Antibody Fv variants against bovine SH3 domain-binding glutamic acid-rich-like protein 2

The target was SH3 domain-binding glutamic acid-rich-like protein 2 from Bos taurus. The site combined a lysine-rich helix with neighbouring loops that presented a phenylalanine and other nonpolar side chains.

Target sequence: MVIRVFLASSSGFVAIKKKQQDVVRFLEANKIEFEEVDITMSEEQRQWMYKNIPPEKKPAQGNPLPPQIFNDDQYCGDYDSFFESKESNTVFSFLGLKSQLASKAES

Starting Fv: VH: QVQLVQSGAEVKKPGASVKVSCKASGYTSDDYLMHWVRQAPGQGLEWMGYIEFDDGYTKYAQNFQDRVTMTRDTSISTAYMELSRLRSDDTAVYYCARVMVHDEDLKLEVYWGQGTTVTVSS VL: DIVMSQSPSSLSASVGDRVTITCKSSQSLFLEIFDLNQLAWYQQKPGKSPKLLIYWASKLASGVPDRFSGSGSGTDFTLTISSLQPEDFATYYCQQSSEGYTFGQGTKLEIK

Backbone model:
């Protein structure tokens, strides 16, 4: 199983860029194997992402905004869900990984 | 109620450099671009480049690439644009503009400084 | 760089007229991931800083009268003033933000 982070490389969207960096840096710091999927230049990957986000998790208006996180083909969540999982020490469960006791790596 | 206040007018000789400052007040986020745009007398707006205020990343317009340097000091909420090897056709009003895209709804916010007149004369 | 071409360069109209200004980019400004066009319209009066009117091609900026509207997609965009007012005499610029942040050459609107 491989964590996949769907992200955009569009300039000028600084807040989104920082959210994407927060996810990537967390995975790197915890030595979690992952791949980045840049959806800016790949219509195929973008459409796959749209189709594989559960309908109840999609925004009421517009497209789902990056970053979007998957474990293989299973949707984990968006940035807000990821951030909440870090705050509640449930991030490994959020990623569908074996739980890591106590949050020492996150501080 | 974001305000951008630029440094005062400058008169320079050809070959000199000018550094214009742009101080922002009335906000708390660093998640924006500070753009620099100039306007020669009777002419249109010309984009010079931007700096990402948080991390200092810069992008310059091609025709300024070898003469412009953009920097910032986050501790005083101030951005700087320095233009070197000035020529008489660099005479213009230089504007800073703060551009921010909100991450929830992609709303765009733009605030402009009052402009700084730079006159380059022999 | 993306070239922005505005038409007309200048135009004269009467109070109450419907006015349109067009802008054409050399490349598509549509950004599919965010479902928006990276095109803005600015108004500039003599001696003043530019003022944002329209962003993402069609979104009205805060505090801008609803007589201003924007339309278009891809490479062709239009700014419309539905009922021209005396305070609308100004120069209007389109601006792309897809690659760099280049402006059109401007359209000077004069009130008859």
């Amino acid at each position: 199983m491989v964590i996949r982070v769907f992200l955009a490389s569009s300039s000028g969207f600084v807040a989104i860029k920082k959210k994407q960096q927060d996810v990537v840096r967390f995975l790197e710091a915890n030595k979690i194997e992952f791949e980045e999927v840049d959806i800016t230049m790949s219509e195929e990957q973008r459409q796959w992402m749209y189709k594989n986000i559960p309908p109840e998790k999609k925004p009421a208006q517009g497209n789902p905004l990056p970053p979007q996180i998957f474990n293989d083909d299973q949707y984990c969540g968006d940035y807000d869900s990821f951030f909440e999982s870090k705050e509640s020490n449930t991030v490994f469960s959020f990623l569908g990984l074996k739980s890591q006791l106590a949050s020492k790596a996150e501080s | 109620q974001v305000q951008l206040v630029q440094s005062g007018a400058e008169v320079k000789k050809p070959g000199a450099s000018v550094k214009v400052s742009c101080k922002a007040s009335g906000y708390t986020s660093d998640d924006y671009l500070m753009h620099w745009v100039r306007q020669a007398p009777g002419q249109g707006l010309e984009w010079m480049g931007y700096i990402e205020f948080d991390d200092g990343y810069t992008k310059y317009a091609q025709n300024f690439q070898d003469r412009v340097t953009m920097t910032r000091d986050t501790s005083i909420s101030t951005a700087y644009m320095e233009l070197s090897r000035l020529r008489s056709d660099d005479t213009a009003v230089y504007y800073c503009a703060r551009v921010m895209v909100h991450d929830e709804d992609l709303k765009l916010e733009v605030y402009w400084g009052q402009g700084t007149t730079v006159t380059v004369s022999s | 760089d993306i070239v922005m071409s505005q038409s007309p360069s200048s135009l004269s109209a009467s109070v109450g007229d419907r006015v349109t200004i067009t802008c054409k980019s050399s490349q598509s400004l549509f950004l599919e991931i965010f479902d928006l066009n990276q095109l803005a319209w600015y108004q500039q009066k003599p001696g003043k800083s530019p003022k944002l009117l329209i962003y993402w091609a069609s979104k009205l900026a805060s505090g801008v009268p609803d007589r201003f509207s924007g339309s278009g997609s891809g490479t062709d965009f239009t700014l419309t003033i539905s009922s021209l007012q005396p305070e609308d005499f100004a120069t209007y610029y389109c601006q792309q933000s897809s690659e760099g942040y280049t402006f059109g050459q401007g359209t000077k609107l004069e009130i008859k």

Every effect reported here rested on a computed assessment of a predicted interface, so neither structures nor outcomes were measured. Residues were numbered sequentially along each chain, and those without a heavy-chain or light-chain label belong to the target.

In the starting model, heavy-chain Asp31, Glu52, Asp54, Asp55 and Asp103 formed salt bridges with the run of Lys17, Lys18 and Lys19. Phe13 lay among heavy-chain Val101 and Leu106 and light-chain Leu31, Phe34 and Trp56, while CDR-L1 also reached Ile39, Arg46 and Pro66. Each variant was made from, and compared with, the best design so far, termed the incumbent.

Light-chain I33V, in CDR-L1, was predicted to improve binding and became the incumbent. Isoleucine had rested against Ala8, Ile39, Arg46 and Pro66, and valine kept all but Pro66. Light-chain Glu32 also no longer lay near the like-charged Glu43. The shorter branched side chain may have let the loop settle more comfortably.

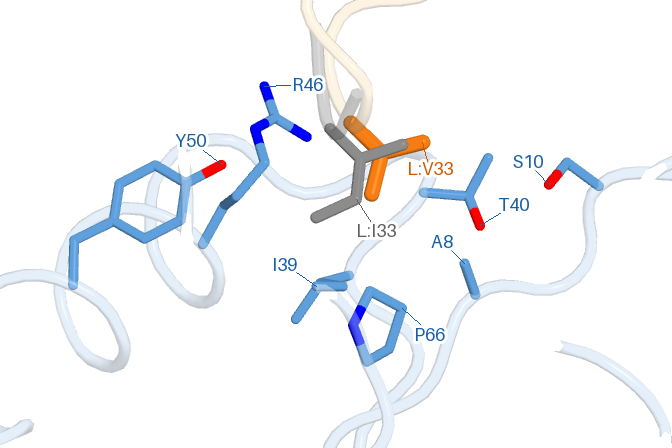
Light-chain I33V, with the old side chain in gray, the new one in orange, and target residues including Ala8, Ile39, Arg46 and Pro66 in blue. Each close-up shows one of several predicted models, with close polar atoms joined by dashes; a bond that most other predictions lack is treated as absent in the text.

Light-chain Q38M, in CDR-L1, scored below the incumbent. Glutamine had only grazed Phe13, whereas methionine packed against it, as did light-chain Leu36. However, light-chain Leu31 lost Phe13, and heavy-chain Asp55 lost its salt bridge to Lys17. The added nonpolar contact apparently did not repay this rearrangement.

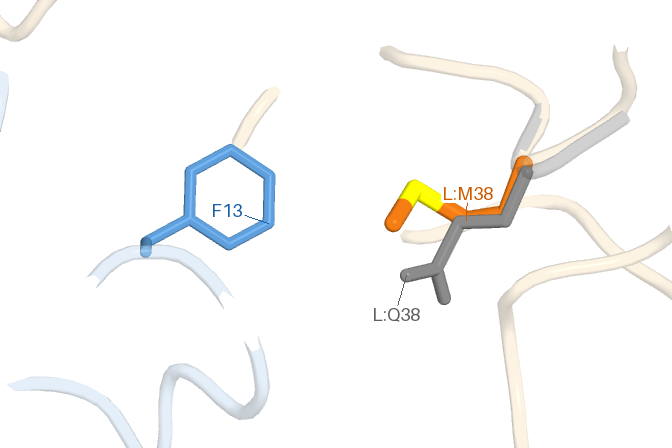
Light-chain Q38M beside target Phe13.

With light-chain L31D, also in CDR-L1, predicted affinity was lower, and the change was set aside. Leucine had lain against Phe13, but aspartate found no lasting partner, and light-chain Glu32 again approached Glu43. Placing a second carboxylate beside that glutamate may have been unfavorable so close to an acidic target residue.

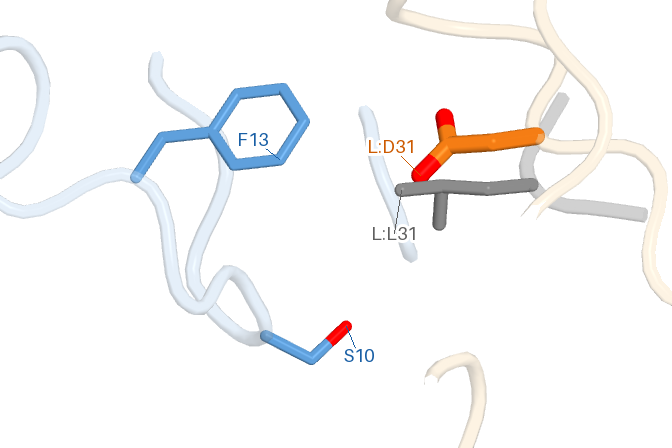
Light-chain L31D near target Ser10 and Phe13.

Heavy-chain E52Y in CDR-H2, combined with light-chain F34Y in CDR-L1, came out far behind in the prediction. The glutamate had touched Val14 and paired with Lys17, while the phenylalanine had nestled among Phe13, Ile16, Leu65 and Pro66. The variant could not be placed reliably on the target, leaving its contacts unknown. Removing a charge pair or adding a hydroxyl to a nonpolar patch could each have been costly, but the two were not separated.

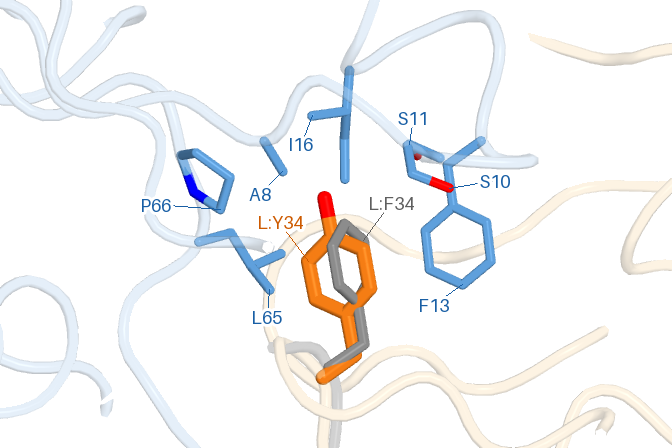
Light-chain F34Y with target Phe13, Ile16, Leu65 and Pro66.

The CDR-L1 pair of light-chain E32G and Q38R scored slightly above the incumbent, and both were carried forward. Glycine gave up the glutamate's salt bridge and retained only marginal contact with Arg46. Arginine, replacing a glutamine that had skimmed Phe13, hydrogen-bonded to the backbone of Ser11, and light-chain Leu31 gained contact with Ser10. The new bond or a more flexible loop may have offset the lost bridge.

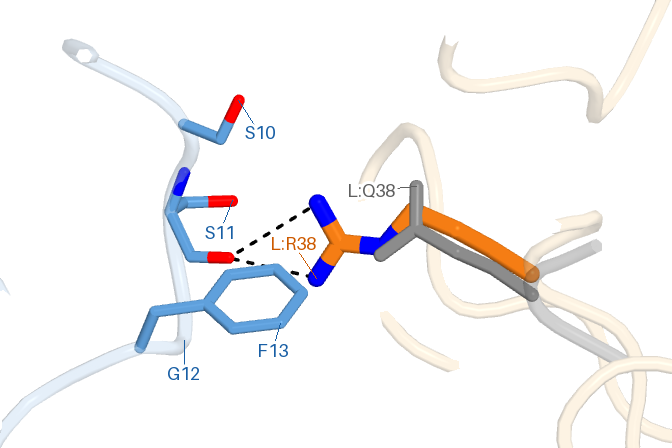
Light-chain Q38R alongside target Ser10, Ser11, Gly12 and Phe13.

Heavy-chain Y57E in CDR-H2 and light-chain S58D in CDR-L2 together gave slightly higher predicted affinity, making this variant the incumbent. Neither original residue had engaged the target consistently. The glutamate now formed a salt bridge with Lys17, while the aspartate remained out of contact. Better charge matching with the helix was a plausible explanation, although neither change was tested alone.

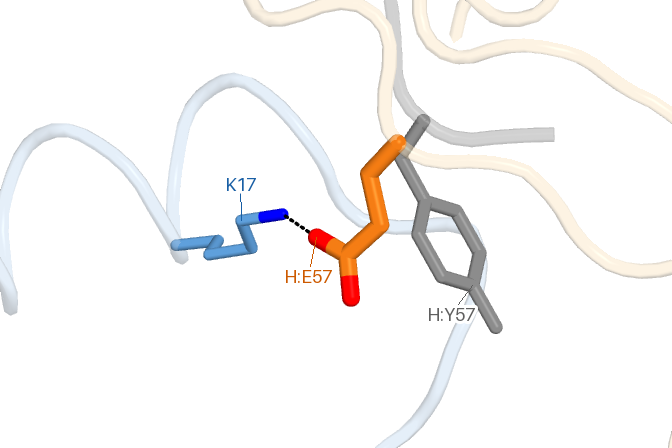
Heavy-chain Y57E and target Lys17.

Heavy-chain D30T, in CDR-H1, left predicted binding essentially unchanged and was not kept. Aspartate had made no persistent contact, whereas threonine hydrogen-bonded to Lys18 through both backbone and side chain. These bonds may have added little because that lysine already had acidic partners.

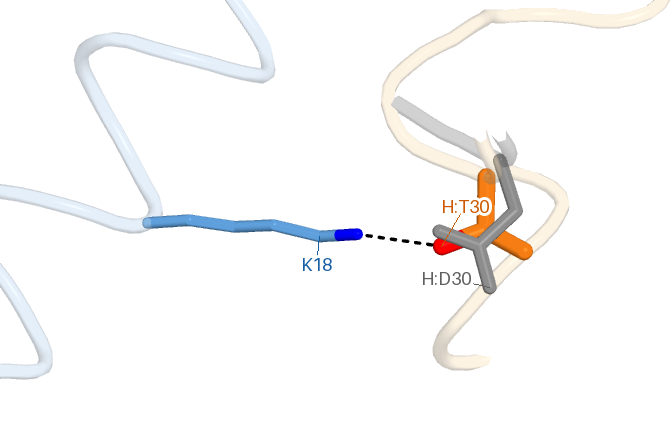
Heavy-chain D30T beside target Lys18.

Light-chain L31S scored about level with the incumbent, which stayed in place. Serine lost the leucine's packing against Ser10 and Phe13, but the backbone of light-chain Gly32 gained hydrogen bonds to Tyr50 and Asn63. In this version of the loop, backbone bonding seemed able to compensate for lost nonpolar contact.

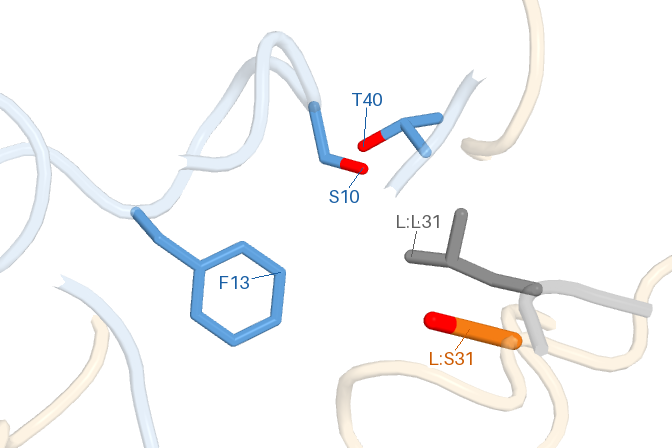
Light-chain L31S near target Ser10, Phe13 and Thr40.

Combining light-chain L31S and V33Y was predicted to impair binding severely. Serine again lacked a partner. Valine had contacted Ala8, Ile39, Thr40 and Arg46; tyrosine exchanged Thr40 for Pro66 and made a backbone hydrogen bond to Tyr50, while light-chain Phe34 lost Leu65 and Pro66. Since the serine alone had been neutral, the tyrosine was the likelier cause, perhaps because its bulky ring displaced the adjacent phenylalanine.

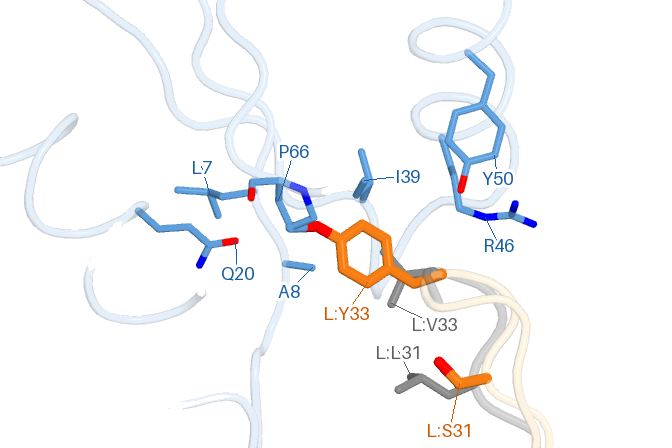
Light-chain V33Y and L31S with target residues including Ala8, Ile39, Arg46, Tyr50 and Pro66.

Light-chain L31D, made on the current incumbent, came out slightly ahead in the prediction and was adopted. Aspartate merely brushed Ser10, where leucine had packed against Ser10 and Phe13, but light-chain Gly32 and Val33 gained backbone hydrogen bonds to Asn63. The same change had scored lower earlier. With light-chain Glu32 gone and light-chain Arg38 present, the loop may have accommodated a negative charge more readily.

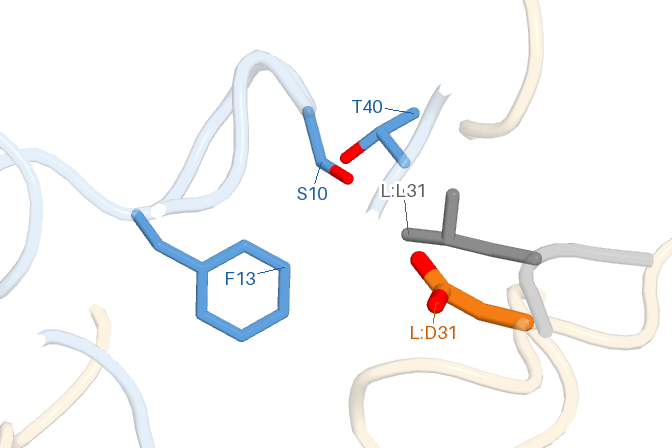
Light-chain L31D with target Ser10, Phe13 and Thr40.

Heavy-chain L106M, in CDR-H3, made no appreciable difference to predicted affinity, so leucine was retained. Methionine preserved the contact with Phe13 but not that with Leu65, and heavy-chain Asp103 shifted its packing from Lys19 to Ile16. Either nonpolar side chain appeared adequate beside the aromatic ring.

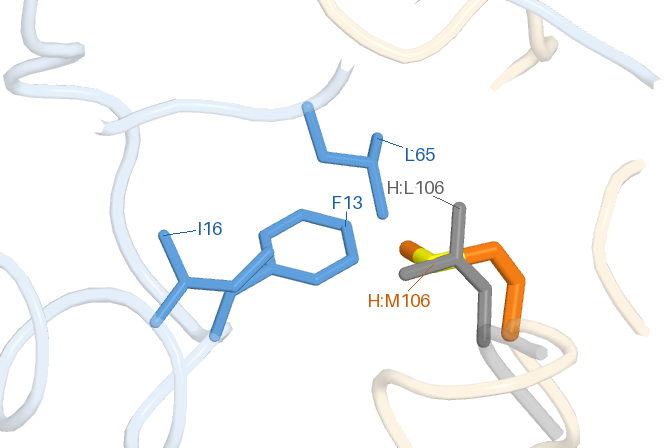
Heavy-chain L106M among target Phe13, Ile16 and Leu65.

Heavy-chain D30T with E52D roughly matched the incumbent in the prediction and was not carried forward. Threonine lightly touched Val14 and Lys18 from a previously unengaged position. At heavy-chain position 52, aspartate kept the glutamate's Val14 contact and Lys17 salt bridge, though it no longer packed against the lysine. This suggested that charge mattered more there than length.

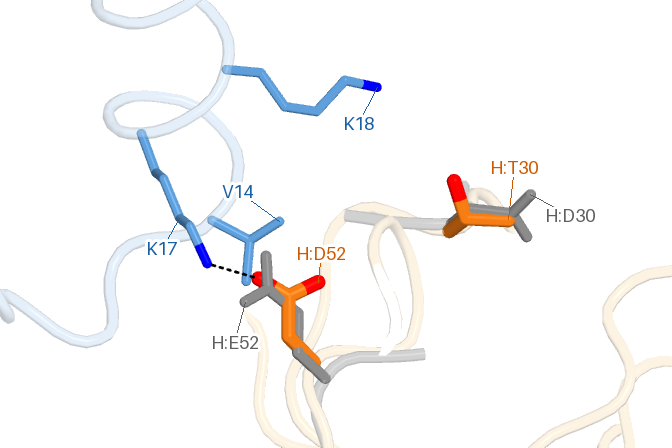
Heavy-chain E52D and D30T with target Val14, Lys17 and Lys18.

For light-chain V33R, predicted affinity was lower. Valine had contacted Ile39, Thr40, Arg46 and Pro66, with a backbone hydrogen bond to Asn63. Arginine made hydrogen bonds to Ser9, Thr40 and Tyr50 but gave up Pro66 and Asn63, and light-chain Phe34 lost Ile16. As with tyrosine, a large side chain seemed to disturb its neighbour despite making new polar contacts.

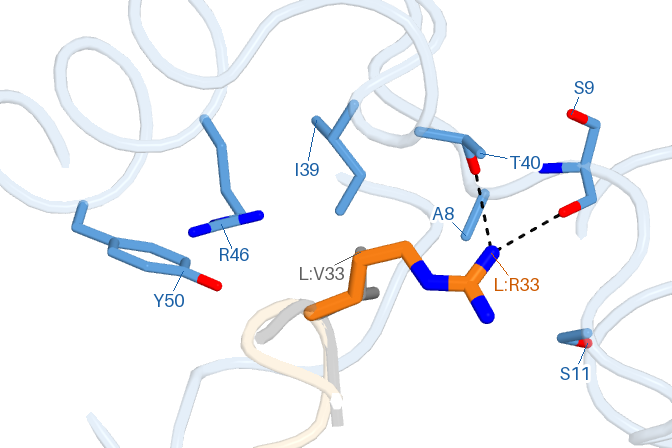
Light-chain V33R with target residues including Ser9, Ile39, Thr40, Arg46 and Tyr50.

Light-chain V33I, restoring the starting residue, scored below the incumbent. Isoleucine kept most of the valine's contacts, trading Pro66 for Ala8, while heavy-chain Asp31 lost Ala15 and heavy-chain Leu106 lost Leu65. These small shifts did not clearly explain the result, but it agreed with the earlier preference for valine.

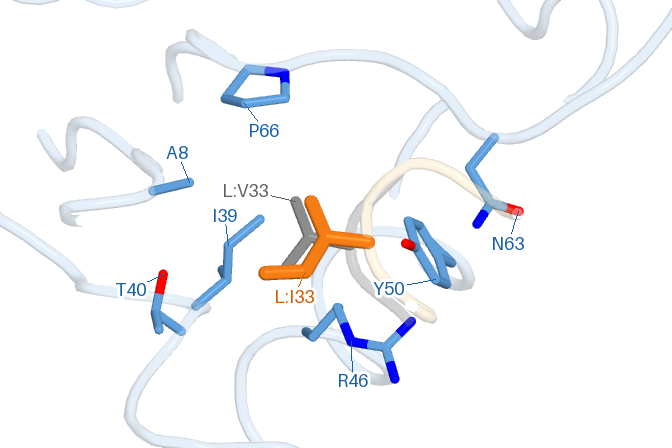
Light-chain V33I with target residues including Ala8, Ile39, Thr40, Arg46 and Pro66.

The best design overall carried heavy-chain Y57E and light-chain L31D, E32G, I33V, Q38R and S58D. It scored far above the starting Fv, and its interface was predicted with confidence.

Final Fv: VH: QVQLVQSGAEVKKPGASVKVSCKASGYTSDDYLMHWVRQAPGQGLEWMGYIEFDDGETKYAQNFQDRVTMTRDTSISTAYMELSRLRSDDTAVYYCARVMVHDEDLKLEVYWGQGTTVTVSS VL: DIVMSQSPSSLSASVGDRVTITCKSSQSLFDGVFDLNRLAWYQQKPGKSPKLLIYWADKLASGVPDRFSGSGSGTDFTLTISSLQPEDFATYYCQQSSEGYTFGQGTKLEIK

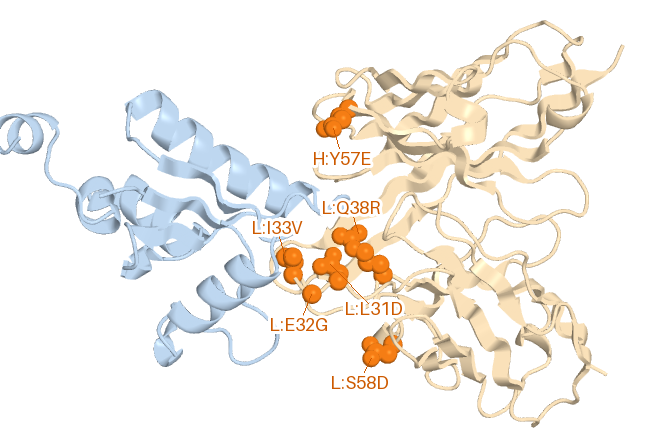
The whole final complex, with the target in pale blue, the binder in pale orange and side chains that differ from the start as orange spheres.

Taken together, the predictions favored an acidic surface opposite Lys17, Lys18 and Lys19, supplied by heavy-chain positions 31, 52, 54, 55, 57 and 103, with either acid apparently acceptable at 52. They favored a nonpolar surround for Phe13, built from heavy-chain Val101, leucine or methionine at heavy-chain 106, and light-chain Phe34 and Trp56, with that phenylalanine also covering Ile16, Leu65 and Pro66. In the light-chain CDR-L1, the preferred combination was a compact valine at 33, glycine at 32 and arginine at 38, with backbone hydrogen bonds to the target; aspartate at 31 helped only after the surrounding sequence had changed. The predictions disfavored the larger residues tried at light-chain 33, methionine at light-chain 38, adjacent acids at light-chain 31 and 32, and the paired tyrosines at heavy-chain 52 and light-chain 34. Extra contacts from a single side chain often brought no predicted gain, particularly when other residues lost theirs.